Biochemist: The target is a ubiquitin-like domain-containing protein from Opisthokonta: MSAMEVLVNDRTGRKARIKCNSDDTIGDLKKLIAAQIGTQADRIVLKKWNSILKNQIMLQDYEISDGQSLELYYS

The starting binder is a nanobody: EVQLVESGGGLVQAGESLRLSCAASGSISSALSVGWYRQPPGKQREGVAAIYRSGVILYAESVKGRFAISKANAKNTVYLQMNSLRPEDTAVYYCKVSLGGASYWGQGTQVTVSS

Predicted structure:
Amino acid sequence: MSAMEVLVNDRTGRKARIKCNSDDTIGDLKKLIAAQIGTQADRIVLKKWNSILKNQIMLQDYEISDGQSLELYYS
Amino acid sequence: EVQLVESGGGLVQAGESLRLSCAASGSISSALSVGWYRQPPGKQREGVAAIYRSGVILYAESVKGRFAISKANAKNTVYLQMNSLRPEDTAVYYCKVSLGGASYWGQGTQVTVSS
Repeated sequence: MSAMEVLVNDRTGRKARIKCNSDDTIGDLKKLIAAQIGTQADRIVLKKWNSILKNQIMLQDYEISDGQSLELYYS
Repeated sequence: EVQLVESGGGLVQAGESLRLSCAASGSISSALSVGWYRQPPGKQREGVAAIYRSGVILYAESVKGRFAISKANAKNTVYLQMNSLRPEDTAVYYCKVSLGGASYWGQGTQVTVSS
């Protein structure tokens, strides 16, 4: 497991740094984001190439790296 | 070092299909990822499709259901089957391989879809 940070950008242009691990799943990351910004994990959508990322897949399996910026959407 | 050569591009009518090939000069079986990107006229390069080492496949939403990425490790080749082509798919298509801590890019192949 490898410590990392991702940057999440909401639609208002606000950014938050989220501490996580490269072997966290997308679902794990949503829980971390939800805790930090005060929302529900099940309302969070994360996308790569405008395609919804699957909750059960690890960050490292999508090649999401330390310092990467991700777009935050709500469902 | 890996060299990548794309082929299979050309001019086609909307609704037609093309299959792109990307021949690698060395083994891609241990690649962290293989994929296709495209650069439409006057726009930034954008991701199209990738196969990750885990077996996960990701498509850009704009091509999902129409394009299919595959690889043949024995041939060191990555493919992109492009069906139901649209004028907005017009771009230079680039092959990318992530291997050994580095990214390798092909020279690109032009795809032009006329209406």

Where do they meet?

Structural biologist: Every structure here, and every gain, loss or tie, is a computed estimate, not a measurement. Numbering runs sequentially along each chain, without an antibody scheme.

The nanobody's Tyr37, Ala50 and Leu58 gather around Trp49 in a target loop. Binder Tyr52 hydrogen-bonds to target Lys48 and lies against Asp61, Tyr62 and Glu63, while binder Ser33 hydrogen-bonds to that glutamate. Binder Tyr59 and Glu61 hold the target loop through backbone hydrogen bonds.

Biochemist: Each trial is compared with the working design, the best so far. Would Y52R with S54R loosen its grip?

Structural biologist: Yes, the predicted grip loosens greatly. In CDR2, Tyr52 touches four target residues and Ser54 rests on target Asp61. With two arginines, no reliable pose emerges. Positive charges might seem to suit this acidic patch, but long, flexible side chains may replace a ring poorly. Neither mutation can be blamed alone.

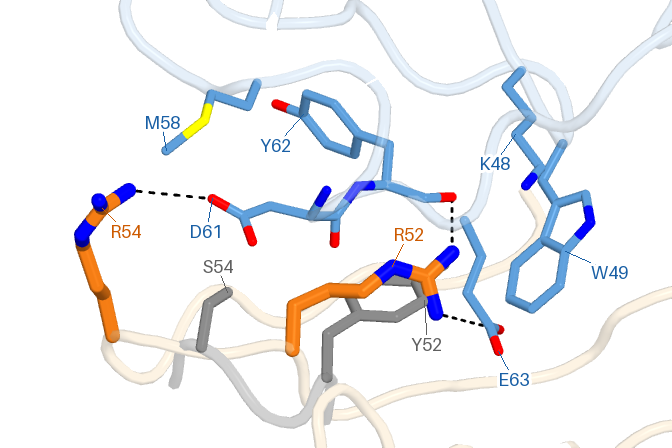
Y52R and S54R near target Lys48, Asp61, Tyr62 and Glu63, with old side chains gray, new ones orange and target residues blue. Only one of the repeated predictions is pictured each time, with dashes for its possible hydrogen bonds; the text goes by what most predictions agree on, which may be fewer bonds.

Biochemist: I only have budget for mutations that improve binding. Does A50L qualify?

Structural biologist: It doesn't; predicted binding falls sharply. Ala50 in CDR2 sets its methyl group against target Trp49, and the leucine variant has no convincing placement. There is probably too little room for a larger side chain.

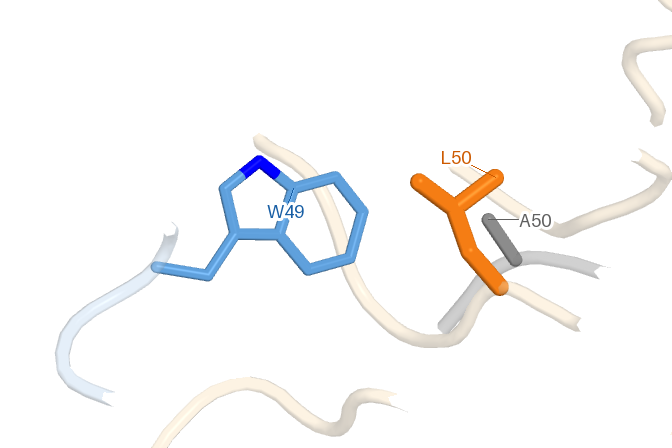
A50L beside target Trp49.

Biochemist: What's the binding outcome of Y52W with L58I?

Structural biologist: A large predicted reduction. Tyr52 and Leu58, both in CDR2, share target Lys48, and Leu58 also meets Trp49. The variant's pose is uncertain. Either a bulkier ring or branching nearer the backbone could spoil the fit; this trial doesn't separate them.

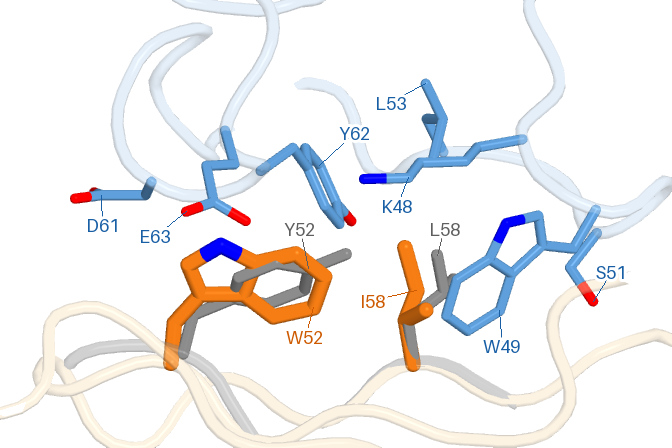
Y52W and L58I laid onto the earlier design's pose, near target Lys48, Trp49 and Tyr62.

Biochemist: Is S33V a favourable change?

Structural biologist: No, it is predicted to be strongly unfavourable. Ser33 in CDR1 hydrogen-bonds to target Glu63, and with valine no dependable complex appears. Losing the hydroxyl and putting a greasy group beside a carboxylate is a plausible cause.

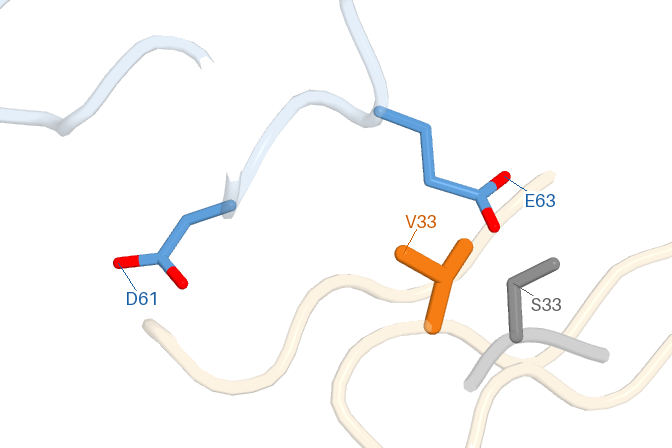
S33V near target Asp61 and Glu63.

Biochemist: Tell me whether L58V gains or loses affinity.

Structural biologist: It loses a great deal of predicted affinity. Binder Leu58 leans on target Lys48 and Trp49, whereas the valine variant cannot be placed with confidence. Valine is shorter and branches earlier, so it may not reach them.

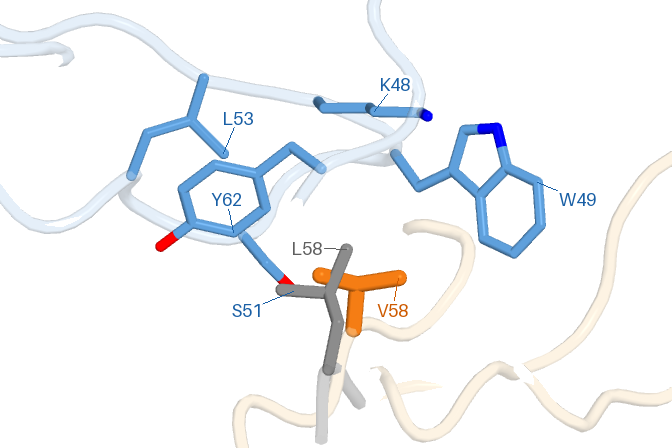
L58V near target Lys48, Trp49 and Leu53.

Biochemist: Would you expect Y52L to help the binder engage?

Structural biologist: No, I'd expect it to hinder engagement severely. The tyrosine spans target Lys48, Asp61, Tyr62 and Glu63; leucine leaves the binding mode unresolved. Hydrophobicity alone seems insufficient, which suggests that the flat ring matters.

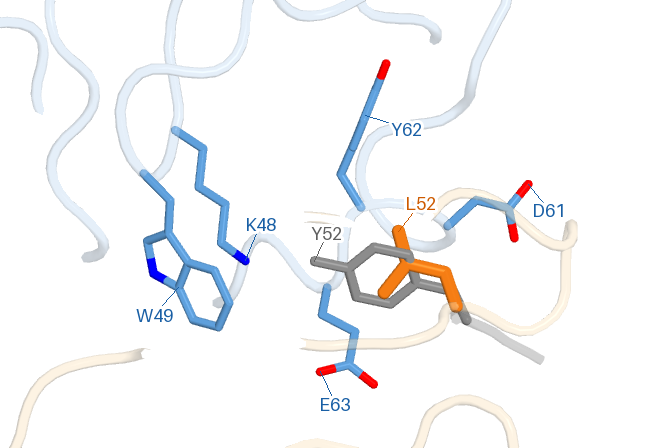
Y52L near target Lys48, Asp61, Tyr62 and Glu63.

Biochemist: Would an L32R variant lose its grip?

Structural biologist: No, its modelled grip stays about the same. Leu32 in CDR1 only grazes target Glu63, and arginine makes no lasting contact. A charge near an acidic residue doesn't guarantee a salt bridge. The starting sequence remains the working design.

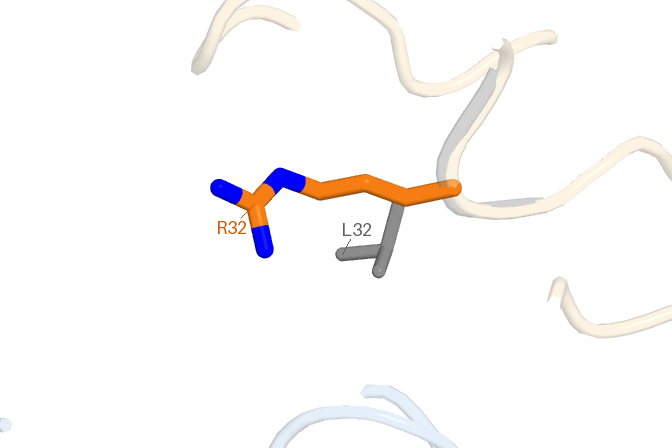
L32R, with the old binder laid onto the new pose and no target residue close enough to draw.

Biochemist: Does L58M earn a place in my budget?

Structural biologist: It doesn't; computed binding goes down. Methionine keeps leucine's contacts with target Lys48 and Trp49 and adds Leu53 and Tyr62, so the contacts don't explain the loss. Holding a more flexible side chain still may carry a cost.

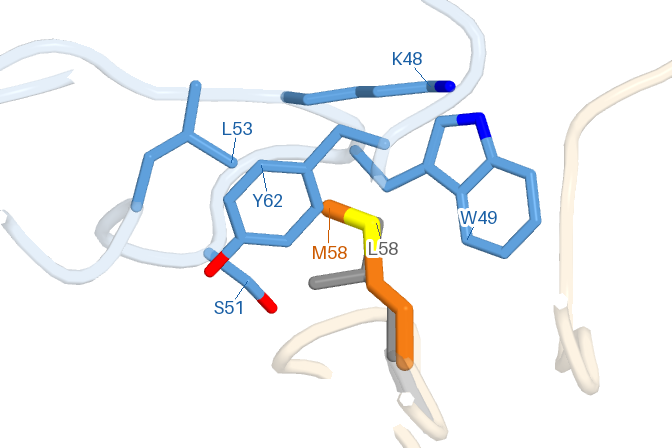
L58M among target Lys48, Trp49, Leu53 and Tyr62.

Biochemist: What happens to binding with S54M and Y59G?

Structural biologist: A steep predicted drop. In CDR2, Ser54 touches target Asp61, and Tyr59 makes a backbone hydrogen bond to target Ser51. The variant has no trustworthy pose. Glycine retains the backbone groups but might make the strand too mobile, though methionine could also be responsible.

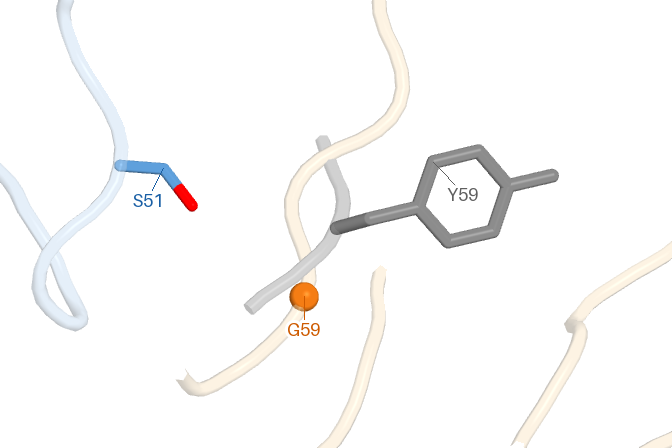
Y59G beside target Ser51.

Biochemist: Could you say whether L58I with S98N is favourable?

Structural biologist: It is unfavourable in the prediction. Leu58 contacts target Lys48 and Trp49, while Ser98 in CDR3 just brushes Glu63. Where their replacements sit is unclear. The loss fits a preference for leucine at 58, but neither mutation is isolated.

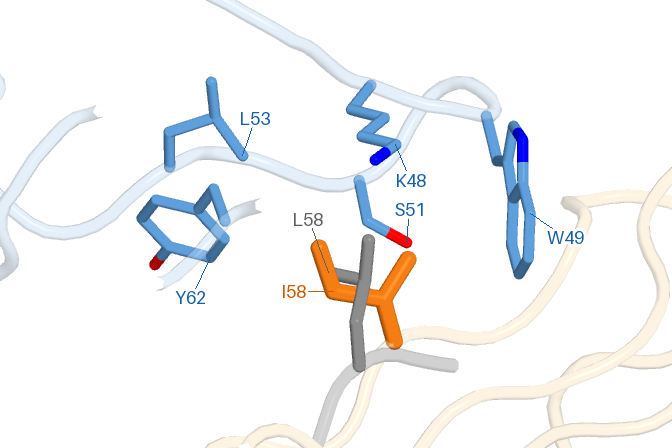
L58I near target Lys48, Trp49 and Leu53.

Biochemist: Does K96R with S98K gain or lose affinity?

Structural biologist: It gains predicted affinity, and both mutations enter the working design. In CDR3, Lys96 has no stable target contact, but Arg96 forms a salt bridge with target Glu63. Lys98, like the serine, only skims that glutamate. Binder Leu58 also picks up target Tyr62. Arginine's reach and forked tip suit a carboxylate, so the bridge is a plausible explanation, but the credit belongs to the pair.

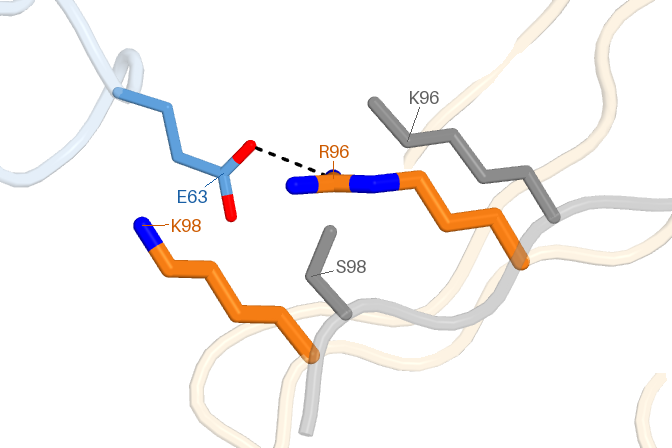
K96R and S98K near target Glu63.

Biochemist: Should Y52F help engagement?

Structural biologist: Yes, it is expected to help, and it is carried forward. Removing the hydroxyl costs the hydrogen bond to target Lys48, but the ring keeps Asp61, Tyr62 and Glu63 and adds Trp49. Binder Arg53 now meets target Asp61 as Ser54 slips away from it, and binder Leu58 reaches target Leu53. Perhaps the less polar ring settles better among the target's aromatic residues.

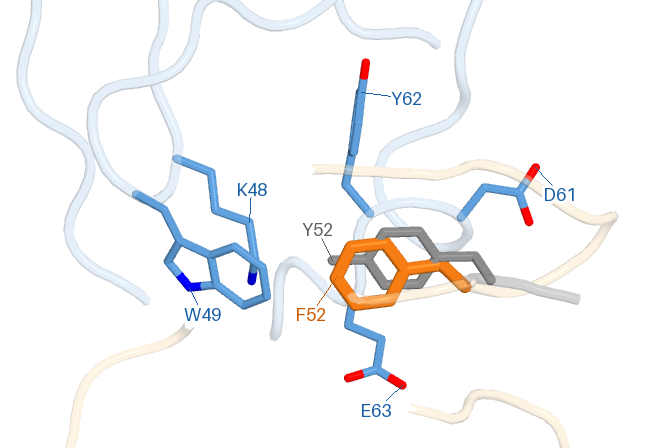
Y52F among target Lys48, Trp49, Asp61, Tyr62 and Glu63.

Biochemist: If S54Q were made, would the binder lose grip?

Structural biologist: No, its predicted grip tightens, so the working design takes this mutation too. Ser54 now hardly reaches target Asp61, whereas glutamine rests against it, although binder Phe52 gives up its own contact there. A longer, neutral polar side chain seems to span the gap.

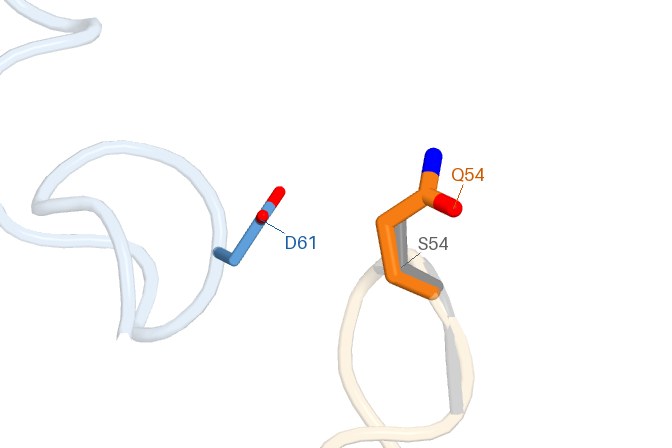
S54Q beside target Asp61.

Biochemist: Does S30N with G101R qualify for the budget?

Structural biologist: It doesn't; predicted binding is essentially flat. Neither position 30 in CDR1 nor 101 in CDR3 holds a persistent target contact, before or after. Both mutations are left behind.

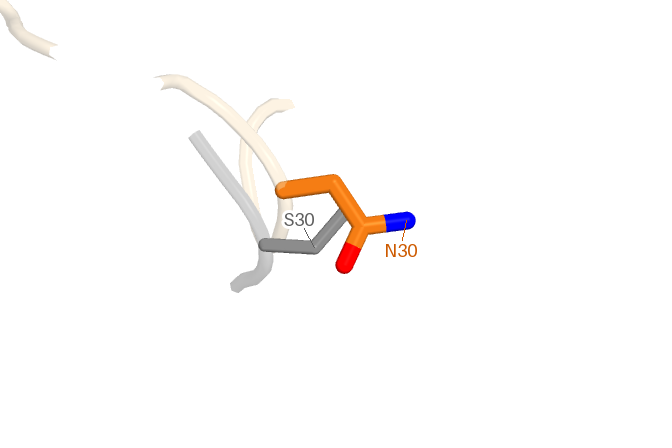
S30N, with no target residue close enough to draw.

Biochemist: What's the outcome of S29A?

Structural biologist: No meaningful shift in computed binding, so the working design stands. Neither serine nor alanine at this CDR1 position engages the target consistently.

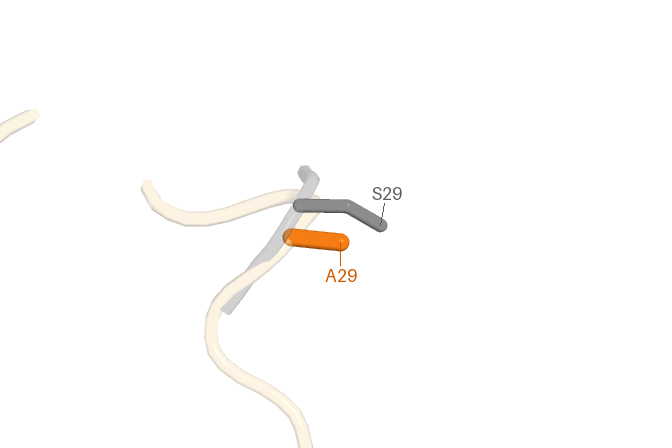
S29A, with no target residue within drawing range.

Biochemist: Is F52E with V56Y favourable?

Structural biologist: No, it is predicted to be highly unfavourable. Phe52 lies against target Lys48, Trp49, Tyr62 and Glu63, and its CDR2 neighbour Val56 against Ile57 and Tyr62. The variant finds no credible pose. Glutamate may be repelled by the acidic patch, and tyrosine may crowd valine's space, but their effects can't be separated.

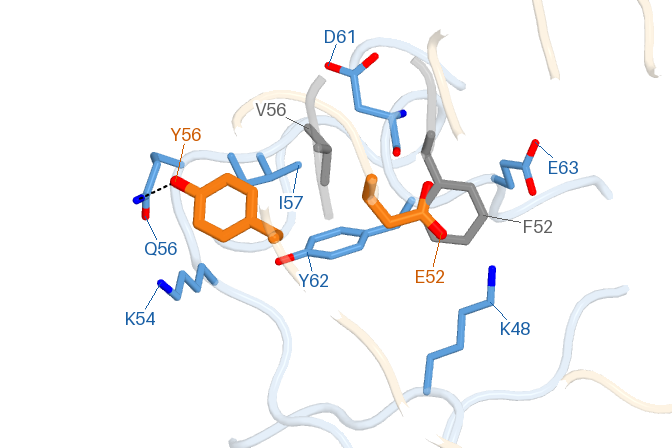
F52E and V56Y near target Lys48, Ile57, Asp61, Tyr62 and Glu63.

Biochemist: Which design comes out best?

Structural biologist: The one carrying Y52F, S54Q, K96R and S98K, which has a confidently modelled interface and far better predicted binding than the start: EVQLVESGGGLVQAGESLRLSCAASGSISSALSVGWYRQPPGKQREGVAAIFRQGVILYAESVKGRFAISKANAKNTVYLQMNSLRPEDTAVYYCRVKLGGASYWGQGTQVTVSS

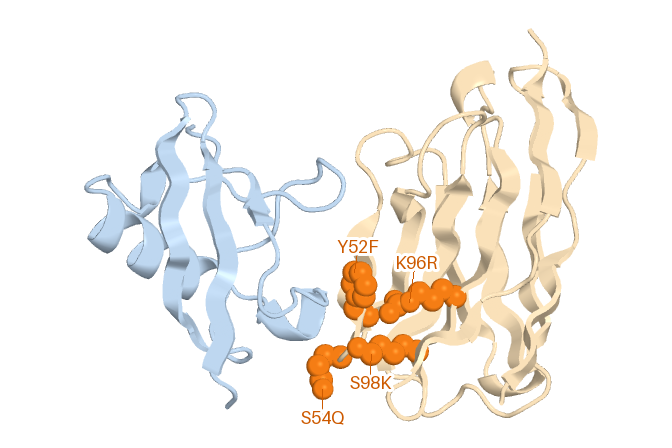
The whole final complex, with the target pale blue, the binder pale orange and side chains that differ from the start as orange spheres.

Biochemist: So what does this target want from a binder?

Structural biologist: The predictions favour close hydrophobic packing around target Trp49 and Tyr62, supplied by binder Tyr37, Ala50, Phe52, Val56 and Leu58. Shape appears to matter: small alanine beats leucine at 50, phenylalanine does best of the residues tried at 52, and leucine beats valine and methionine at 58.

At the acidic patch they favour polar and positive partners. Target Glu63 takes a hydrogen bond from binder Ser33 and a salt bridge from Arg96. Target Asp61 forms a salt bridge with binder Arg53 and touches Gln54. Backbone hydrogen bonds tie binder Tyr59 and Glu61 to the target loop from Trp49 to Ser51.

They argue against bulk at binder position 50, a greasy residue at 33 and losing the ring at 52. Glycine at 59 and tyrosine at 56 are suspect, though seen only in paired mutations. The mutations at 29, 30, 32 and 101 bring no predicted benefit, so positive charge seems best placed where it can reach a partner.